# Nanobody mutations against a Methylobacterium DUF6894 protein

The site on this DUF6894 domain-containing protein from Methylobacterium posed a problem of mixed chemistry. Its helices, strands and loops set greasy side chains beside charged ones, and a binder had to cover the former without stranding the latter away from water. Nothing was assayed: all structures and effects on binding were predicted by a model.

Target: MPRYFFHTRIGADTITDPTGTELRDADHAWDVARDTAQAAMQAETASRLLGAVLVVTDAEGEVVLEFPFAEAVTLAPDSDETVH

Starting nanobody: QLQLVESGGGLVQPGGSLRLSCEASGFTSIIGLNYWYRQAPGKQRELVAFILPGGFPDYADSVKGRFTISRDNAKNTVYLQMNSLRPEDTAIYYCVTYAYSGGKLTEYWGKGTPVTVSS

Structure prediction before any mutation:
Amino acid sequence: MPRYFFHTRIGADTITDPTGTELRDADHAWDVARDTAQAAMQAETASRLLGAVLVVTDAEGEVVLEFPFAEAVTLAPDSDETVH
Amino acid sequence: QLQLVESGGGLVQPGGSLRLSCEASGFTSIIGLNYWYRQAPGKQRELVAFILPGGFPDYADSVKGRFTISRDNAKNTVYLQMNSLRPEDTAIYYCVTYAYSGGKLTEYWGKGTPVTVSS
Repeated sequence: MPRYFFHTRIGADTITDPTGTELRDADHAWDVARDTAQAAMQAETASRLLGAVLVVTDAEGEVVLEFPFAEAVTLAPDSDETVH
Repeated sequence: QLQLVESGGGLVQPGGSLRLSCEASGFTSIIGLNYWYRQAPGKQRELVAFILPGGFPDYADSVKGRFTISRDNAKNTVYLQMNSLRPEDTAIYYCVTYAYSGGKLTEYWGKGTPVTVSS
């Protein structure tokens, strides 16, 4: 299974993931990034992450996706959980 | 069976140090998002620290510079190193992790480990 690395970028700083996680593919990596950001933004510390971005790379360092934590705020399970 | 077991709490004098551990067992789909919360008697539960899948840590202002969160993925264990402890750090400390259950990201809580800072 491919290995993906979930880095965090805040301002000019990037905190690199030294370990990575084996996932099926980039679509699976996107689901994990979204779910991670959603969970983090529902915590009391959400304001600390408003300017942060999850940057996911493959084992060769190529960026597969970027998920701004702020986008997870619009996915809150408020009145918008009526999709179906 | 999924379990989070905290340890390392206890009684310590002001200025002392403790290292809390939270070992996860039985989990097959942890996403590496971990939190430490604390709750003092009569107070609301508050966030202490968290760590993202990539290892990015952050802290409540009240503990920044004194506490350090870290994770050992090989042991499925999250740590909270608490230095320069103060009486206001007295609380029950809970670790929290996120993992998939039934296709949904689910929050799991430990039972808590008490920390008392008193002379």

Numbering runs sequentially along each chain, without an antibody scheme. Each variant was built on the current lead, initially this nanobody.

## Y98T + Y100L + G102R

Were the binder to take on Y98T + Y100L + G102R, the predicted result would be weaker binding. Binder Y98 had rested on target A39 and Y100 had hydrogen-bonded to target D35, while G102 had no steady partner. The variant could not be placed reliably, perhaps because both rings and their hydroxyls were gone.

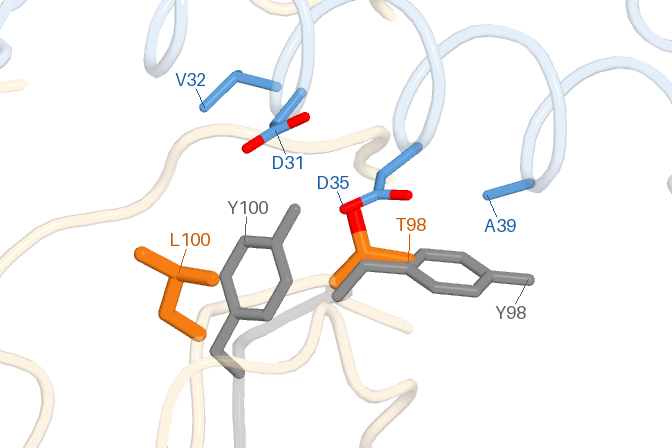
Y100L and Y98T laid onto the earlier pose, with old side chains gray, new ones orange and target D31, V32, D35 and A39 blue. Each close-up shows one of several predicted models, with close polar atoms joined by dashes; only those that persist from model to model count as bonds in the text.

## L52M + Y100F

When L52M + Y100F was introduced, modelled binding weakened, and the pose became uncertain. Phenylalanine lacks the hydroxyl that binder Y100 had offered target D35, and flexible methionine may have fitted target F69 less well than leucine. Either could have been responsible.

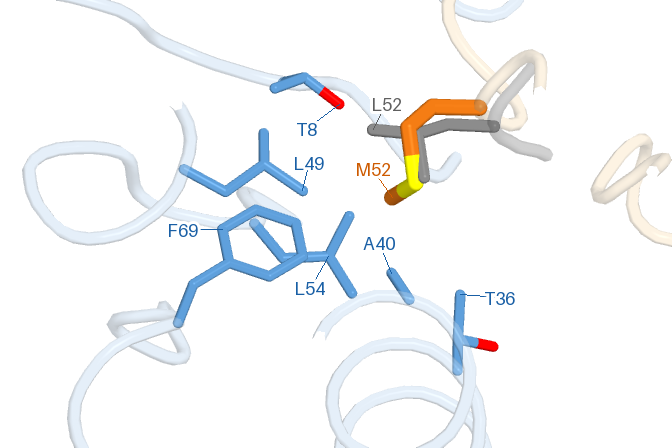
L52M near target L49 and F69.

## K104R + T106V + E107K

As for K104R + T106V + E107K, this variant was predicted to bind more tightly. None of these CDR3 positions had held a steady contact, but K107 now formed a salt bridge with target D80. Reversing the charge near an aspartate was the likeliest cause, though it was not isolated. All three mutations were carried forward.

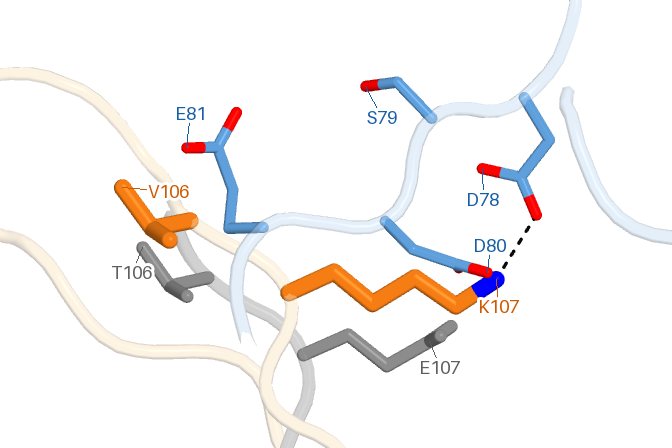
E107K and T106V near target D78, S79, D80 and E81.

## F56I + K107G

Put simply, F56I + K107G made the binder stick far less tightly in the prediction, with no dependable pose. Binder F56 had spanned target T8, I10, I15 and L49, a largely hydrophobic patch that isoleucine probably covered less well. Glycine also removed the charge that had paired with target D80.

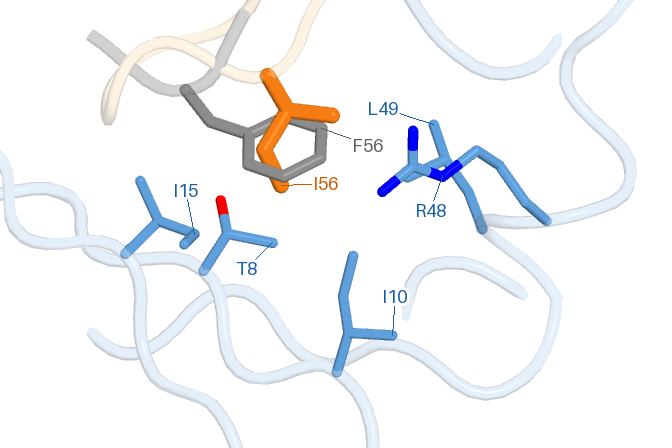
F56I among target T8, I10, I15 and L49.

## I31Y + G54K + Y108S

With I31Y + G54K + Y108S, the computed complex was much weaker and its geometry unresolved. Binder I31 had leaned on target T36, G54 had grazed target F6, T16, D17 and P18, and Y108 had made no steady contact. Larger side chains at the first two positions may have crowded the interface.

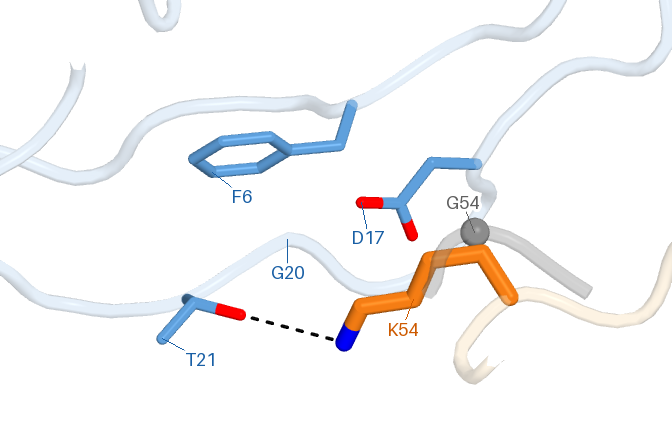
G54K near target F6, D17 and T21.

## G54Q + Y100N + R104L

Giving the current lead G54Q + Y100N + R104L brought a large predicted loss of binding, and no trustworthy placement. Binder R104 had been unengaged, so suspicion fell on the other mutations. Glutamine added bulk near target D17, and asparagine was probably too short to replace tyrosine against target V32 and D35.

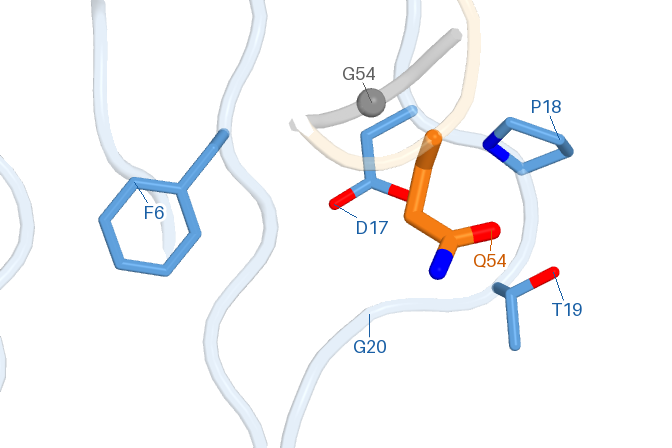
G54Q near target F6, D17 and P18.

## P53N + D58Y + L105K

When P53N + D58Y + L105K went in, computed binding fell sharply, leaving the pose in doubt. Binder P53 had sat against target F6 and T36, D58 had formed a salt bridge with target R48, and L105 had lain along target D35. Making two nonpolar residues polar while removing an ion pair plausibly cost too much.

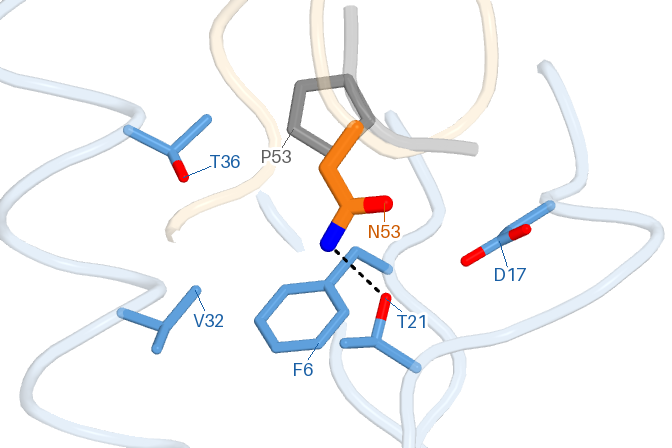
P53N near target F6 and T36.

## I31L + Y100L + R104K

In short, I31L + Y100L + R104K loosened the predicted grip. Binder L31 added target F6 and V32 to its T36 contact, and the binder's G103 backbone bonded to target H28, while position 104 stayed free. But L100 lost the hydrogen bond to target D35 and only brushed the surface, and binder L33 left target A39. The losses apparently outweighed the gains.

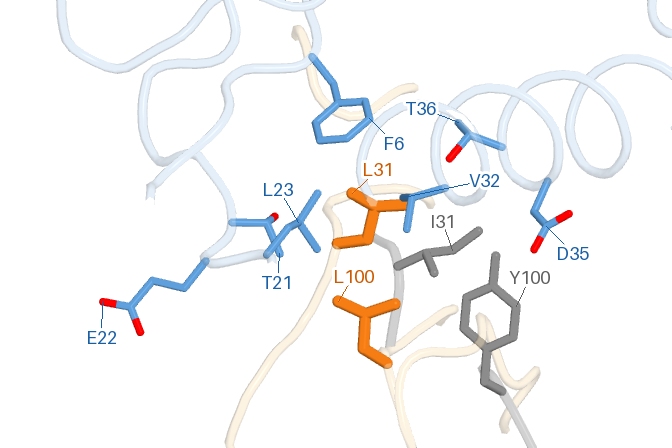
I31L and Y100L near target F6, V32, D35 and T36.

## P53E + G54P + L105I

With P53E + G54P + L105I, the modelled complex was far weaker and had no reliable arrangement. Glutamate brought charge to where proline had met target F6 and T36, and proline in place of glycine may have distorted the CDR2 turn. L105I, beside target D35, was chemically the mildest change.

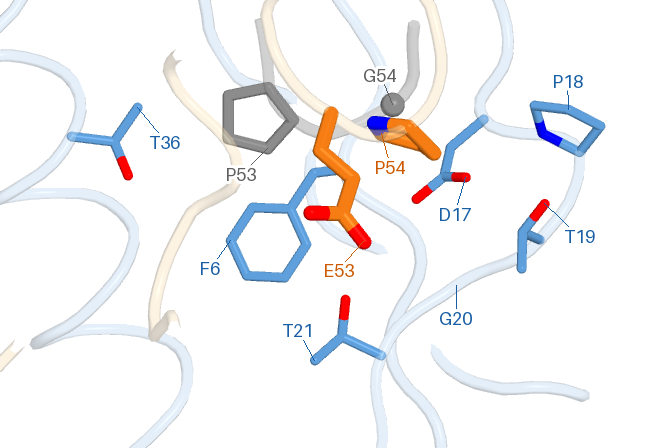
G54P and P53E laid onto the earlier pose, near target F6, D17 and T36.

## L33V + G54R + Y100I

Were the binder to adopt L33V + G54R + Y100I, a large loss of binding would be expected. Valine shortened the side chain that had met target A39, arginine added bulk near target D17, and isoleucine could not hydrogen-bond to target D35. Without a credible pose, their shares remained unknown.

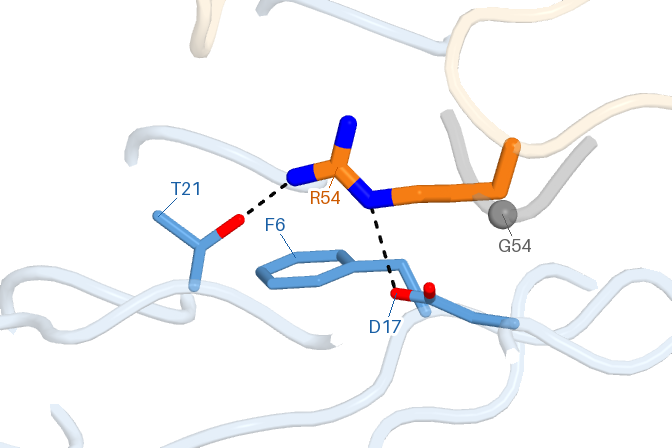
G54R near target F6, D17 and T21.

## F56W + Y100E + K107R

When F56W + Y100E + K107R entered the current lead, predicted binding weakened. Binder W56 traded target T8 for R48, E100 left target V32 and D35 for L23 and H28, and R107 kept the bridge to target D80 while adding a backbone bond to E81. CDR1 gained contacts around target T21, but packing on target T36 and A39 was lost, suggesting a poorer seat on that helix.

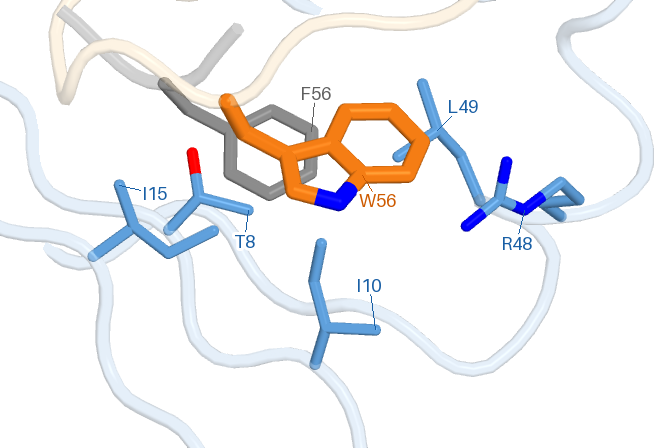
F56W among target T8, I10, I15, R48 and L49.

## D58H + Y100L

As for D58H + Y100L, it bound more loosely in the model. Binder H58 touched target L49 instead of pairing with R48, and L100 moved from target V32 and D35 to L23. Binder L33 again left target A39. New contacts with target F6 and H28 seemingly did not repay those losses.

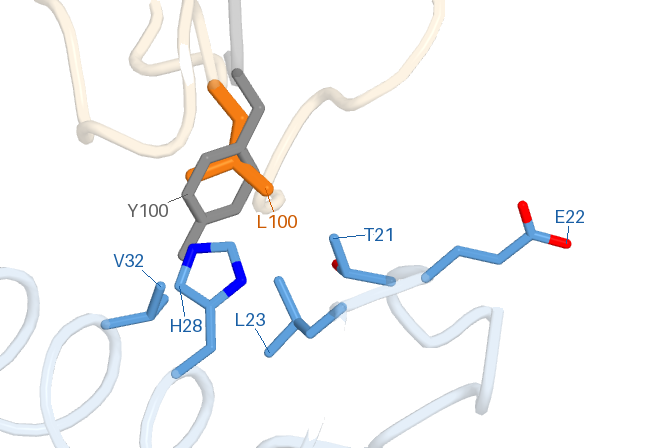
Y100L near target L23, H28 and V32, with the old binder laid onto the new pose.

## L33I + P57T + K107E

Put simply, L33I + P57T + K107E made the binder stick less tightly in the computation. Binder residue 33 switched from target A39 to T36, and position 57 had no steady partner before or after. E107 gave up the salt bridge to target D80, consistent with a preference for positive charge there.

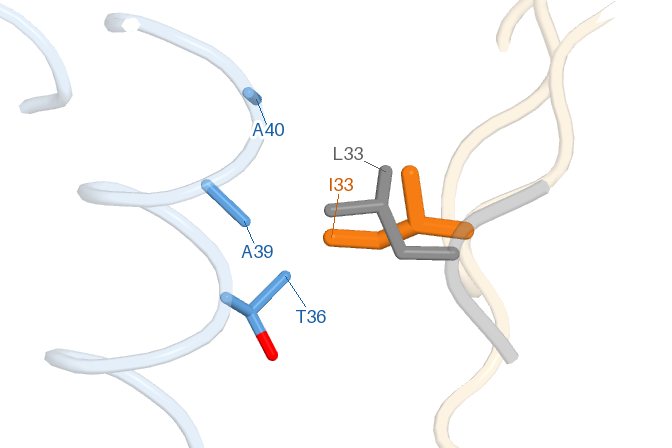
L33I near target T36, A39 and A40.

## P53I

When P53I was introduced, the predicted complex was tighter. Isoleucine kept proline's contact with target F6 but not T36, while binder I30 gained target V32 and binder I31 lost target T36. This lone mutation earned the credit, perhaps through a better hydrophobic fit or a freer backbone, and the variant became the current lead.

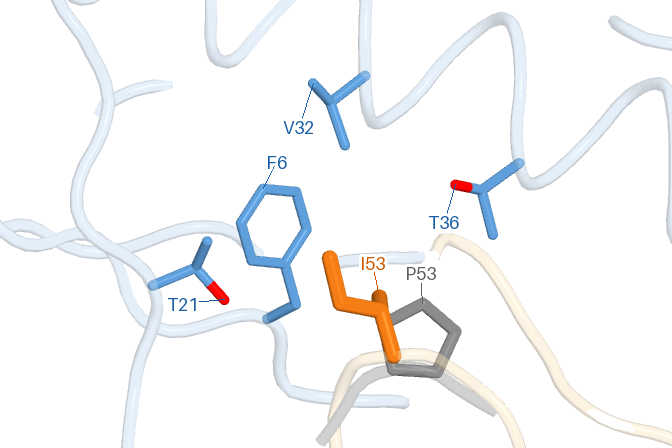
P53I near target F6, V32 and T36.

## Y35F + I53L + G55V

Adding Y35F + I53L + G55V produced a steep loss of modelled binding and no convincing pose. Binder Y35 had met target A43, I53 target F6, and G55 had just reached target I15. Valine may have strained the glycine-rich turn, though the lost hydroxyl or altered branching could also have mattered.

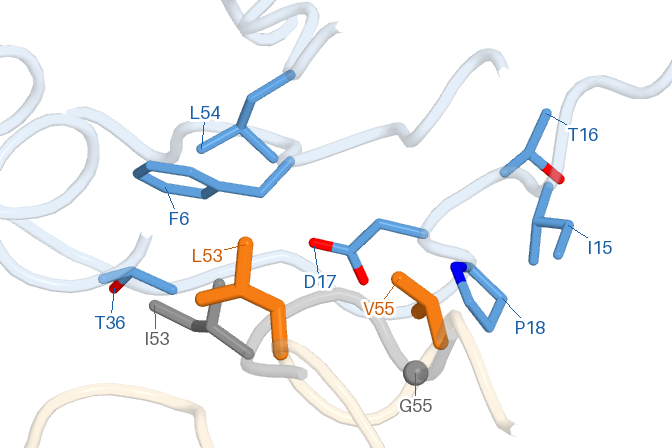
I53L and G55V near target F6 and I15.

## D58N + Y100L

When D58N + Y100L was introduced, computed binding weakened and the pose shifted. Both new side chains merely skimmed the target, without the salt bridge to its R48 or the hydrogen bond to its D35. Binder L52 also left target F69, and new contacts with target T21, A39 and A43 apparently fell short of compensating.

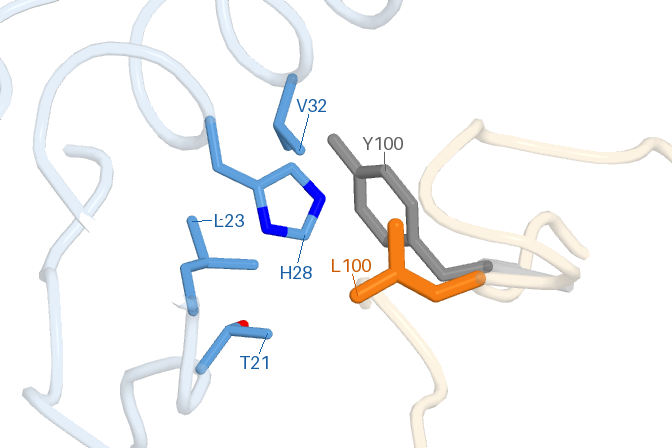
Y100L near target T21, L23 and V32, with the old binder laid onto the new pose.

## G32L + N34T + L105I

As for G32L + N34T + L105I, it was predicted to bind far more tightly. Where glycine had scarcely reached target T36, binder L32 lay against both D35 and T36. Binder position 34 remained unengaged, I105 kept leucine's contact with target D35, and binder I30 left target V32. Filling space beside the helix seemed the best explanation, although G32L was never tried alone. All three mutations were kept.

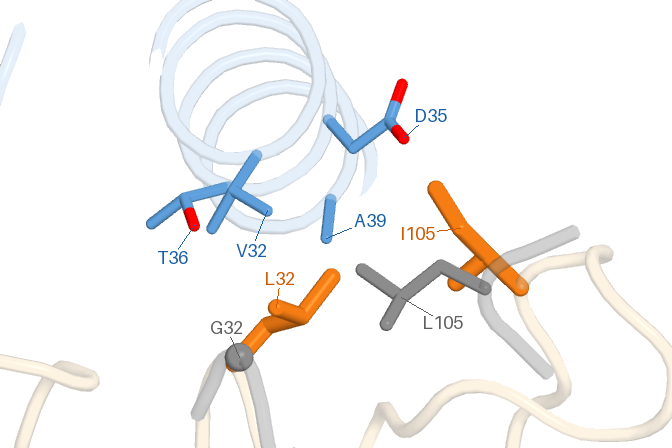
L105I and G32L near target D35 and T36.

## P57T + D58N

In short, P57T + D58N tightened the predicted grip, and both mutations were kept. Binder D58 had by now only grazed target R48, whereas N58 hydrogen-bonded to it and packed against it, joined by binder L47. T57 gave up proline's faint touch on target I15. Unlike in D58N + Y100L, there was no salt bridge to lose and binder Y100 remained, which may explain the different outcome.

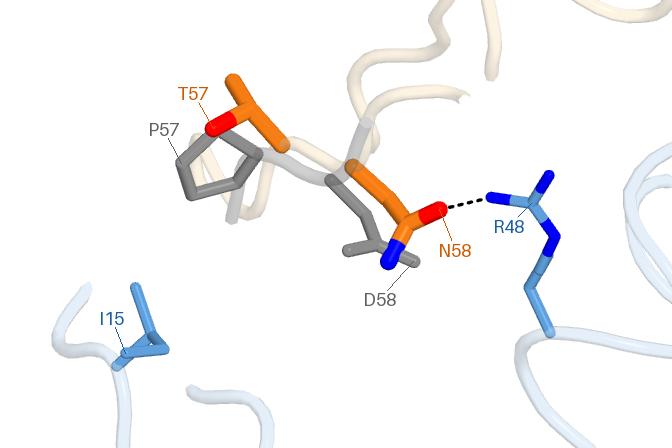
D58N and P57T near target I15 and R48.

## What this target wants from a binder

The best design carried G32L + N34T + P53I + P57T + D58N + K104R + L105I + T106V + E107K. Its interface was confidently modelled, and it was predicted to bind far better than the start.

Final nanobody: QLQLVESGGGLVQPGGSLRLSCEASGFTSIILLTYWYRQAPGKQRELVAFILIGGFTNYADSVKGRFTISRDNAKNTVYLQMNSLRPEDTAIYYCVTYAYSGGRIVKYWGKGTPVTVSS

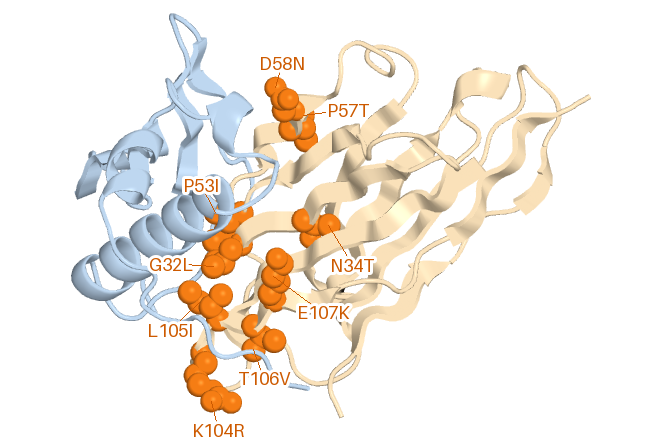
The final complex, with the target pale blue, the binder pale orange and side chains that differ from the start as orange spheres.

The predictions favored a hydrophobic CDR2, with binder F50, L52 and F56 gathered around target L49, and isoleucine at 53 against target F6. Along the helix from target V32 to A40, they favored aliphatic side chains at binder 32, 33 and 105 and tyrosines at 98 and 100, the latter hydrogen-bonding to target D35.

Polar partners completed the interface. Binder N58 and the Y59 backbone held target R48, and framework R45 paired with target E44, beside binder Y35. Positive charge at binder 107 looked useful, although its bridge to target D80 was not among the final contacts.

The predictions disfavored every variant that replaced binder G54, F56 or Y100, with consistently large losses when G54 changed, as well as those with a polar residue at 53. Those mutations always came with others, so they are best avoided as likely rather than proven liabilities.